The binder covered a patch of the UPF0213 protein YhbQ, from Escherichia coli O139:H28, where a helix lay beside a stretch of strand, with loops at the margins. This surface offered charged, polar and hydrophobic side chains as well as exposed backbone.

Target sequence: MTPWFLYLIRTADNKLYTGITTDVERRYQQHQSGKGAKALRGKGELTLAFSAPVGDRSLALRAEYRVKQLTKRQKERLVAESAGFAELLSSLQTPEIKSD

Starting binder, a 126-residue nanobody: QVQLVESGGGLVQAGGSLRLSCAASGLTFSIYTMAWFRRAPGKEREFVAAISPHGDTTYYADSVKGRFTISRDHAKNTVSLQMNSLRPEDTAVYYCAATVIYPSDAIRRPEPYKYWGQGTRVTVSA

A model of the two together, with the target as the first chain:
């Protein structure tokens, strides 16, 4: 089973864009070619600054929302410190197995 | 189609040096963590070294620190392993591997790596 990934793309003007996908290489190429997110079009050279597996789609969506709320400094910390994302993921998995 | 092709293996005396090379094709080289693993006769694959997509961070197994150096060349889409002060226990088949997972403690395990080469044999004689 292929997990969902969370990734950060750095633009030429040094901003970090957050996304999720099941195929990081394909999604990166879509953004680089201008066929991806509008926010990344016309932003010059794009680089992949961070990529990590998350799990299922539900968890990936929650991770994406949380990371999009982070400041630039906080996102840079995720890029620089390999353990930070694992801690963020742990914080999203608060409840024990309790469902309908 | 993705291919990783290793070269540079051979027979060398203890204390000698070898340089392994891995040519990558069919992938966007700049977004992959590249690694070397090895498999000694009768043992499981073990992590040797890894290098981040941009080349700014390197990782080594304790057994090779100070003796082995991993590097990558984005112009040639290659990753290299310079092996110095070789010992008989370095005898193994060495494999090049690639993953988009970065950074992670998981890069030291083989499971995250999606692409693997066929391997190149290194034999270190006493």
């Amino acid at each position: 089973m292929t997990p969902w990934f969370l990734y950060l793309i750095r633009t030429a003007d040094n901003k970090l864009y957050t996304g999720i996908t099941t195929d990081v290489e394909r999604r990166y190429q879509q953004h680089q070619s201008g066929k991806g997110a509008k926010a990344l079009r016309g932003k010059g050279e794009l680089t992949l600054a961070f990529s990590a597996p998350v799990g299922d789609r539900s968890l990936a969506l929650r991770a994406e929302y949380r990371v999009k709320q982070l400041t630039k400094r906080q996102k840079e910390r995720l890029v620089a410190e390999s353990a930070g994302f694992a801690e963020l993921l742990s914080s999203l998995q608060t409840p024990e197995i309790k469902s309908d | 189609q993705v291919q990783l092709v290793e070269s540079g293996g051979g027979l060398v005396q203890a204390g000698g040096s070898l340089r392994l090379s891995c040519a990558a094709s069919g992938l966007t080289f700049s977004i992959y963590t590249m690694a070397w693993f090895r498999r000694a006769p009768g043992k499981e694959r073990e992590f040797v070294a890894a290098i981040s997509p941009h080349g700014d961070t390197t990782y080594y197994a304790d057994s090779v620190k100070g003796r082995f150096t991993i590097s990558r060349d984005h112009a040639k889409n290659t990753v290299s392993l310079q092996m110095n002060s070789l010992r008989p226990e370095d005898t193994a088949v060495y494999y090049c591997a690639a993953t988009v997972i970065y950074p992670s403690d998981a890069i030291r395990r083989p499971e995250p790596y999606k692409y693997w080469g066929q391997g190149t044999r290194v034999t270190v004689s006493a």

All structures and binding effects here were computed, and would need experiments to confirm them. Numbering runs sequentially along each chain and follows no antibody scheme.

At the start, the binder's first complementarity-determining loop (CDR1) lay against the target helix around Glu25 and Tyr28. CDR2 reached target Thr47, and CDR3 ran along the strand around target Ser51. Each round altered the best design so far, called the reference, and was compared with it.

## Round 1: p.Leu27Asn

When introduced into this binder, p.Leu27Asn was predicted to impair binding. Leu27 in CDR1 had only grazed target Glu25, and the variant could not be placed reliably on the target, so the contacts did not explain the loss.

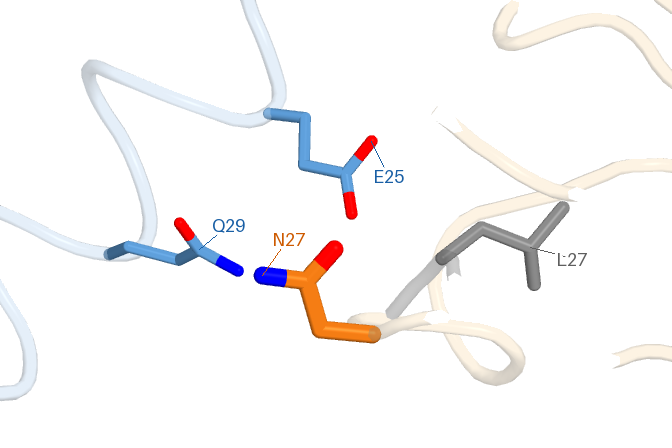
The p.Leu27Asn variant laid onto the reference pose, with the old side chain gray, the new one orange, and target Glu25 and Gln29 blue. The close-ups each come from a single predicted structure, whose polar contacts are dashed; a bond that most other predictions lack is treated as absent in the text.

## Round 2: p.Ile31Glu

The p.Ile31Glu variant, modelled with the target, was seemingly a much weaker binder. Ile31 in CDR1 had rested against target Glu25, Tyr28 and Leu48, whereas the variant had no dependable placement. Glutamate probably brought charge into a largely hydrophobic contact, next to a target residue that was already negative.

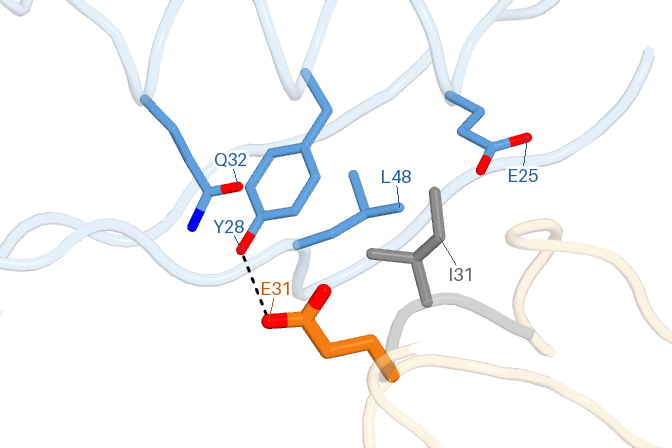
The p.Ile31Glu substitution with target Glu25, Tyr28, Gln32 and Leu48.

## Round 3: p.Ser104Gln

The prediction classed p.Ser104Gln as affinity-reducing. Ser104 in CDR3 had made only glancing contact with target Ser82. The longer glutamine may have been hard to accommodate, but the variant's complex was too uncertain to show this.

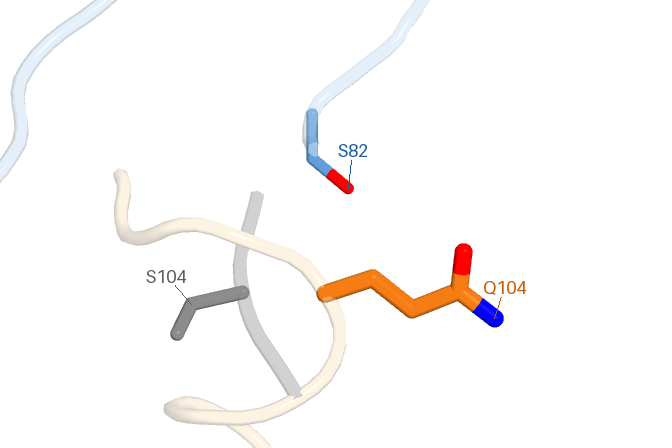
The p.Ser104Gln substitution beside target Ser82.

## Round 4: p.Thr28Arg

Introducing p.Thr28Arg weakened predicted binding. Thr28 in CDR1 had hydrogen-bonded to target Glu25 and Gln29 through its side chain, and to Glu25 through its backbone, while lying against target Glu25 and Tyr28. No trustworthy arrangement emerged with arginine. Although its charge complemented the glutamate, it probably could not replace a short hydroxyl-bearing side chain.

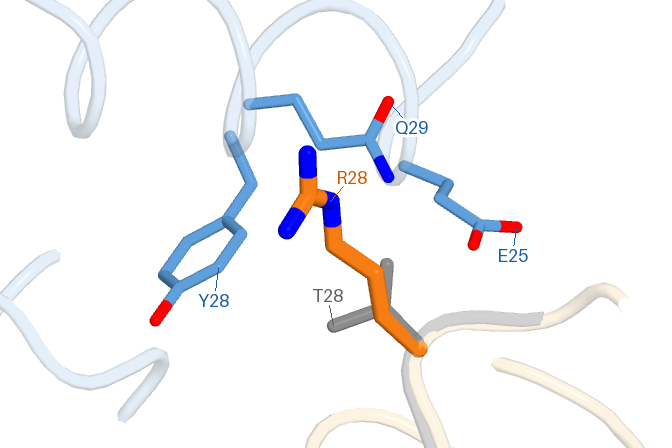
The p.Thr28Arg variant laid onto the reference pose, with target Glu25, Tyr28 and Gln29.

## Round 5: p.Tyr102Asn

Modelled in the complex, the p.Tyr102Asn variant seemed about as good a binder as the reference. Tyr102 in CDR3 had paired with target Ser51 through a backbone-to-backbone hydrogen bond. Asparagine kept that bond and added packing against target Phe50, suggesting that the aromatic ring was dispensable. The substitution was not retained.

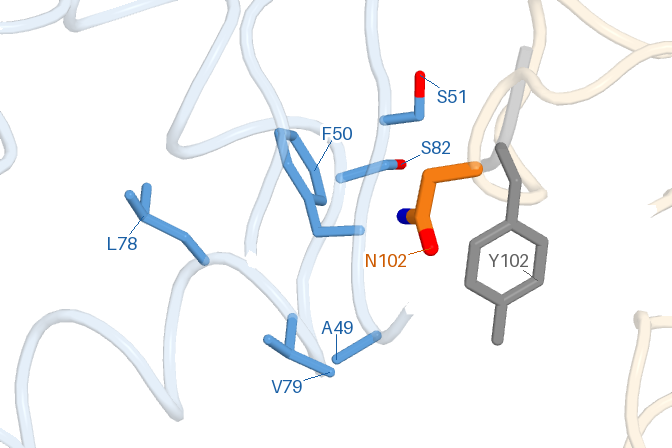
The p.Tyr102Asn substitution with target residues including Phe50, Ser51 and Ser82.

## Round 6: p.Thr28Asn

The p.Thr28Asn mutant was computed to be affinity-reducing. Its position on the target was unresolved, so the fate of threonine's bonds to target Glu25 and Gln29 could not be read. Being small and polar was apparently not enough here.

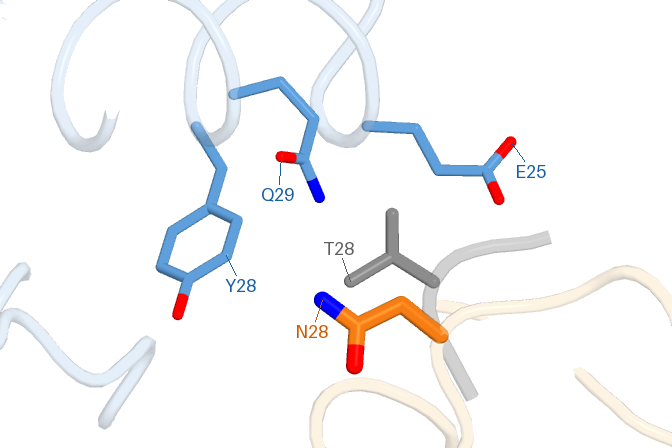
The p.Thr28Asn substitution with target Glu25, Tyr28 and Gln29.

## Round 7: p.Ile31Phe

In this binder, p.Ile31Phe was expected to impair binding. Phenylalanine preserved hydrophobic character but yielded no reliable complex. Together with the glutamate result, this suggested that the space among target Glu25, Tyr28 and Leu48 was selective for shape as well as chemistry.

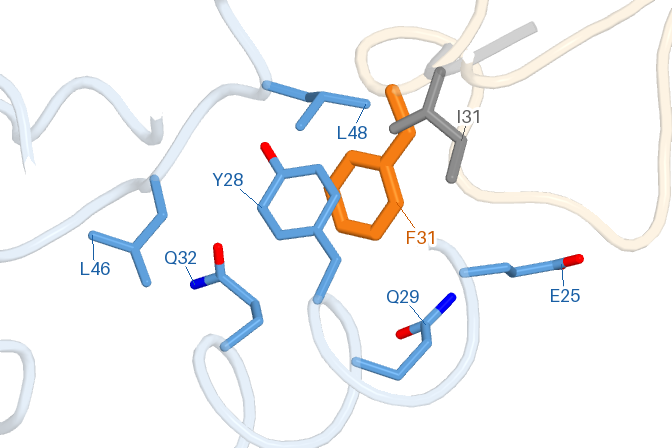
The p.Ile31Phe substitution with target residues including Glu25, Tyr28 and Leu48.

## Round 8: p.Tyr102Thr

The modelled p.Tyr102Thr variant was seemingly a much stronger binder and became the reference. Threonine kept the backbone pairing with target Ser51, settled against target Phe50 and Ser51, and added a side-chain hydrogen bond to the Ser51 backbone. Binder Pro103 lost its contact with target Ser82.

Asparagine had also reached Phe50, without benefit. The gain therefore probably came from threonine's hydroxyl and its branched shape, which suits an extended backbone.

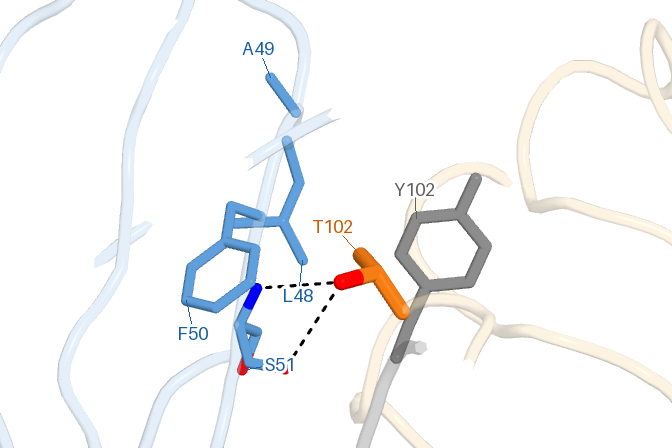
The p.Tyr102Thr substitution with target Leu48, Ala49, Phe50 and Ser51.

## Round 9: p.Ser30Lys

The prediction classed p.Ser30Lys as affinity-enhancing, and it joined Thr102 in the reference. Ser30 in CDR1 had scarcely reached target Tyr28. Lysine lay against that tyrosine, hydrogen-bonded to it and formed a salt bridge with target Glu45. Its length and positive tip plausibly engaged a surface that serine was too short to use.

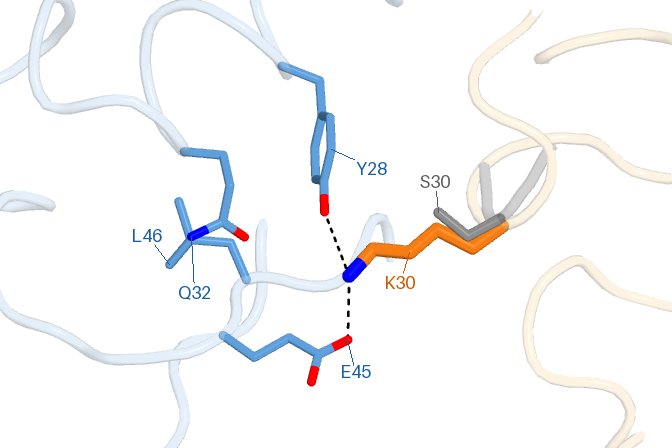
The p.Ser30Lys substitution with target Tyr28, Gln32, Glu45 and Leu46.

## Round 10: p.Thr28His

When introduced into this reference, p.Thr28His greatly impaired predicted binding. Histidine kept the packing and the backbone bond to target Glu25, but lost the side-chain bonds to target Glu25 and Gln29, which probably explained the drop. Elsewhere, binder Ser104 gained a hydrogen bond to target Ser82, and binder Thr102 stopped packing against target Ser51.

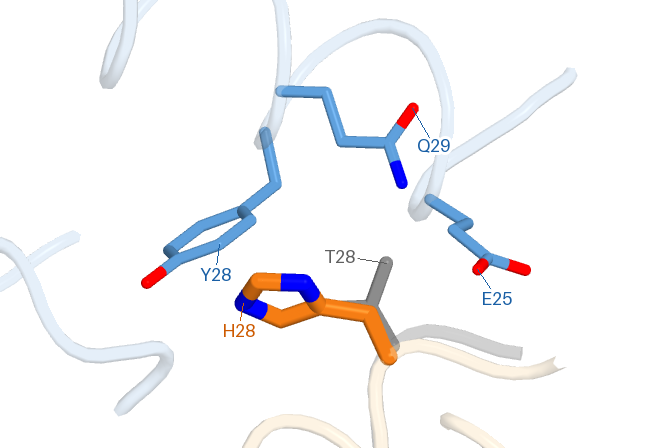
The p.Thr28His substitution with target Glu25, Tyr28 and Gln29.

## Round 11: p.His54Tyr

The p.His54Tyr variant, as modelled, seemed to bind about as well as the reference and was not kept. His54 in CDR2 had leaned on target Thr47. Tyrosine also reached target Leu48 and hydrogen-bonded to its backbone. Binder Pro103 gained contact with target Phe50 and Ala52, while binder Thr102 lost its packing against target Ser51. The added contacts brought no evident net benefit.

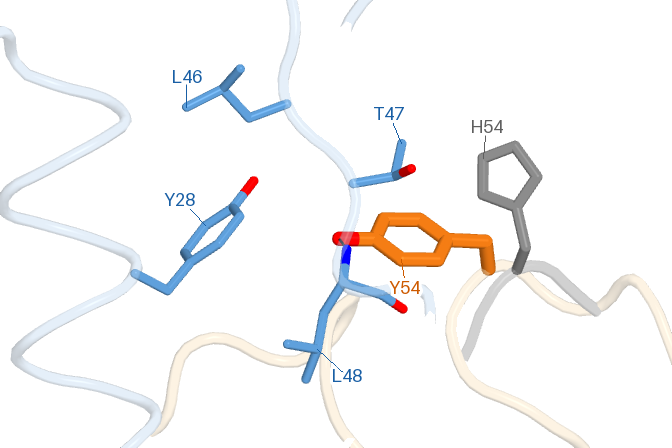
The p.His54Tyr substitution with target Tyr28, Leu46, Thr47 and Leu48.

## Round 12: p.Val100Pro

The p.Val100Pro mutant was computed to be strongly affinity-reducing. Val100 in CDR3 had nestled against target Val24 and bonded through its backbone to target Ser51. Proline preserved the bond but lost the hydrophobic contact, and its ring may also have constrained the loop unfavorably.

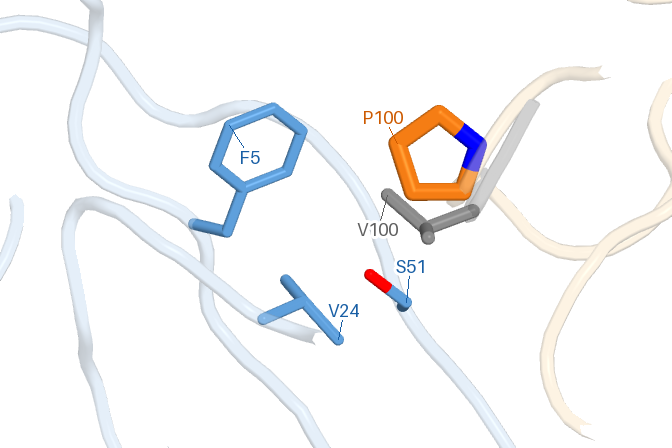
The p.Val100Pro substitution with target Phe5, Val24 and Ser51.

## Round 13: p.Thr28Asn

Introduced into the reference that now carried Lys30 and Thr102, p.Thr28Asn was predicted to impair binding severely. This time the contacts could be read, and only the backbone bond to target Glu25 survived at this position. The amide apparently reproduced neither threonine's side-chain hydrogen bonds nor its fit against the helix.

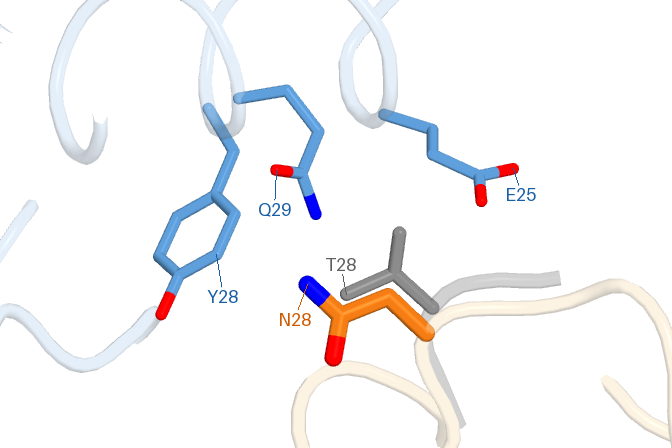
The p.Thr28Asn substitution beside target Glu25, Tyr28 and Gln29.

## Round 14: p.Ile101Leu

Modelled with the target, the p.Ile101Leu variant was seemingly a far weaker binder. In the reference, Ile101 of CDR3 sat against target Phe5 and Pro53. Leucine kept both contacts and added target Ala52, so no lost contact explained the result. Isoleucine's branching close to the backbone may have better supported the local conformation.

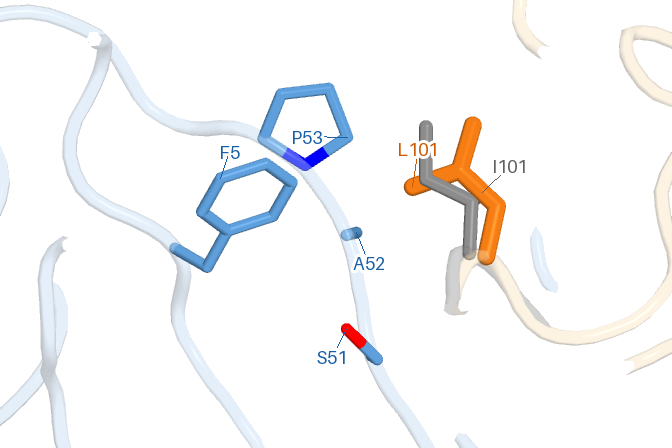
The p.Ile101Leu substitution with target Phe5, Ser51, Ala52 and Pro53.

## Round 15: p.Tyr32Thr

The prediction classed p.Tyr32Thr as strongly affinity-reducing. Tyr32 in CDR1 had pressed against target Glu25 and hydrogen-bonded to it, whereas threonine made no consistent contact with the target. Both carry a hydroxyl, but threonine presumably lacked the reach that the ring provided.

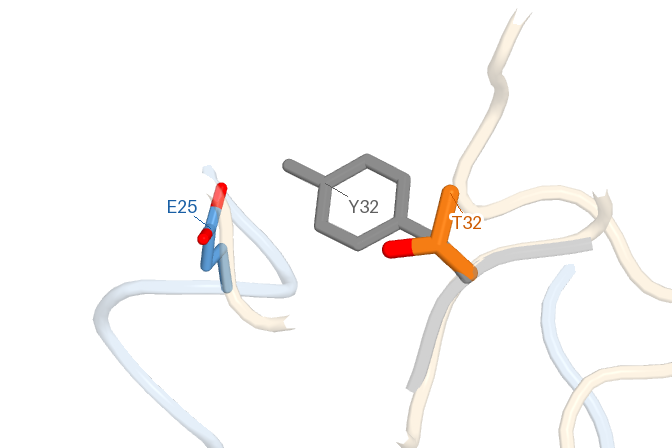
The p.Tyr32Thr substitution beside target Glu25.

## Round 16: p.Thr28Tyr + p.Lys30Glu

Introduced together, p.Thr28Tyr + p.Lys30Glu sharply weakened predicted binding. The binder's new tyrosine lay against target Glu25, Tyr28 and Gln29 and kept the backbone bond, but lacked threonine's side-chain bonds. Binder Glu30 still touched target Tyr28, but lost the hydrogen bond to it and the salt bridge to target Glu45, which it may have repelled. The cost could not be divided between the substitutions.

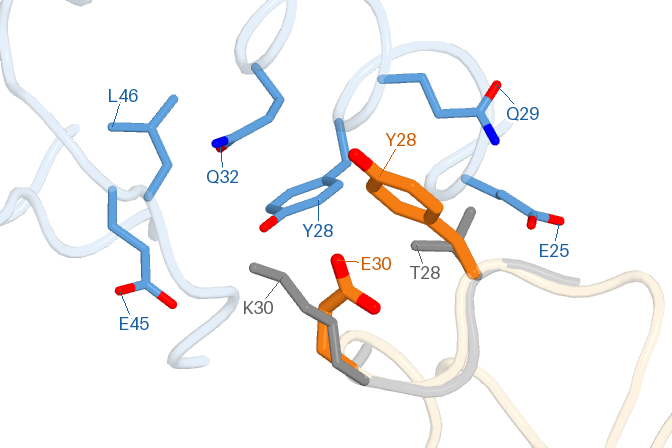
The p.Thr28Tyr + p.Lys30Glu pair with target residues including Glu25, Tyr28, Gln29 and Glu45.

## Round 17: p.His54Ser + p.Ser104Ala

The modelled p.His54Ser + p.Ser104Ala variant was seemingly a stronger binder, and both substitutions entered the reference. Binder Ser54 gave up histidine's contact with target Thr47, while Ala104, like the serine before it, only brushed target Ser82. Binder Pro103 gained packing against target Phe50 and Ala52, and binder Thr102 lost its packing against target Ser51.

The same CDR3 shifts had brought no gain in round 11, so the contacts left the improvement unexplained. Neither substitution could be credited alone.

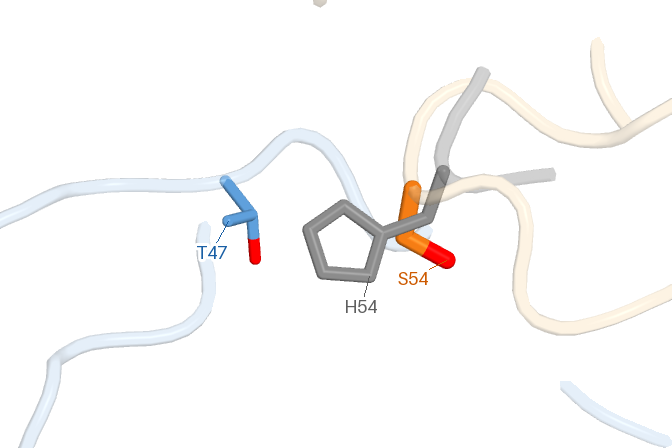
The p.His54Ser substitution beside target Thr47.

## Round 18: p.Leu27Val + p.Ile101Leu

The p.Leu27Val + p.Ile101Leu mutant was computed to be strongly affinity-reducing. Binder Val27 stayed peripheral, skimming target Glu25 and Gln29, and Leu101 again met target Phe5, Ala52 and Pro53. Binder Thr28 lost its backbone bond to Glu25 and its bond to Gln29. That disturbance may have contributed, but p.Ile101Leu had been very costly by itself, leaving valine's role uncertain.

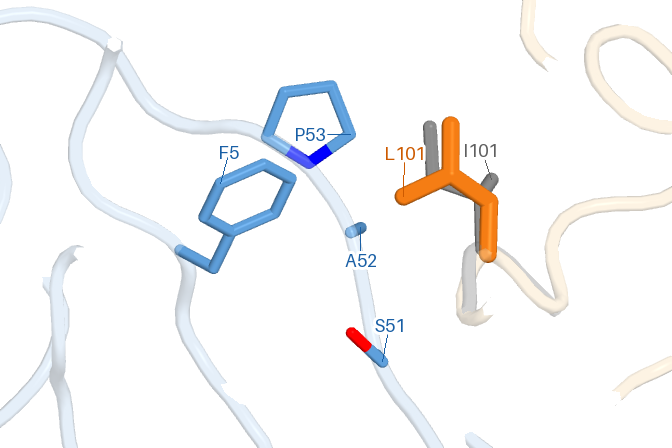
The p.Ile101Leu substitution with target Phe5, Ser51, Ala52 and Pro53.

## The final design and the target's preferences

The best design was the reference from round 17, carrying p.Ser30Lys + p.His54Ser + p.Tyr102Thr + p.Ser104Ala. It was predicted to bind far better than the start, with a confidently modelled interface.

Final sequence: QVQLVESGGGLVQAGGSLRLSCAASGLTFKIYTMAWFRRAPGKEREFVAAISPSGDTTYYADSVKGRFTISRDHAKNTVSLQMNSLRPEDTAVYYCAATVITPADAIRRPEPYKYWGQGTRVTVSA

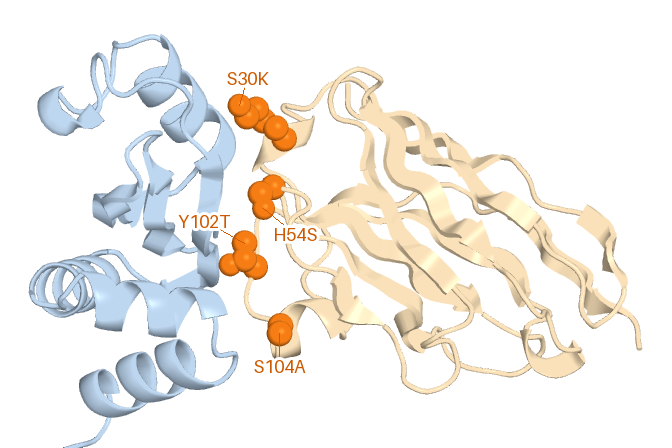
The whole final complex, with the target pale blue, the binder pale orange, and side chains that differ from the start as orange spheres.

On the helix side, the predictions favored a precisely fitted CDR1. Binder Thr28 offered a short hydroxyl-bearing side chain to target Glu25 and Gln29, and binder Tyr32 reached the same glutamate. Binder Ile31 supplied branched hydrophobic packing against target Tyr28 and Leu48, and the long, positive Lys30 linked target Tyr28 and Glu45.

Along the strand, they favored CDR3 side chains that branch close to the backbone: Val100 against target Val24, Ile101 against target Phe5 and Pro53, and Thr102 bonded to the backbone of target Ser51. Binder Pro103 completed this surface at target Phe50 and Ala52, as did Asp105 at target Ser82, though neither was varied. Small residues at binder positions 54 and 104 were favored as a pair.

In the binder, the predictions argued against replacing Thr28, placing glutamate or phenylalanine at 31, or shortening Tyr32. They also disfavored asparagine at 27, proline at 100, glutamine at 104, and even the chemically similar leucine at 101.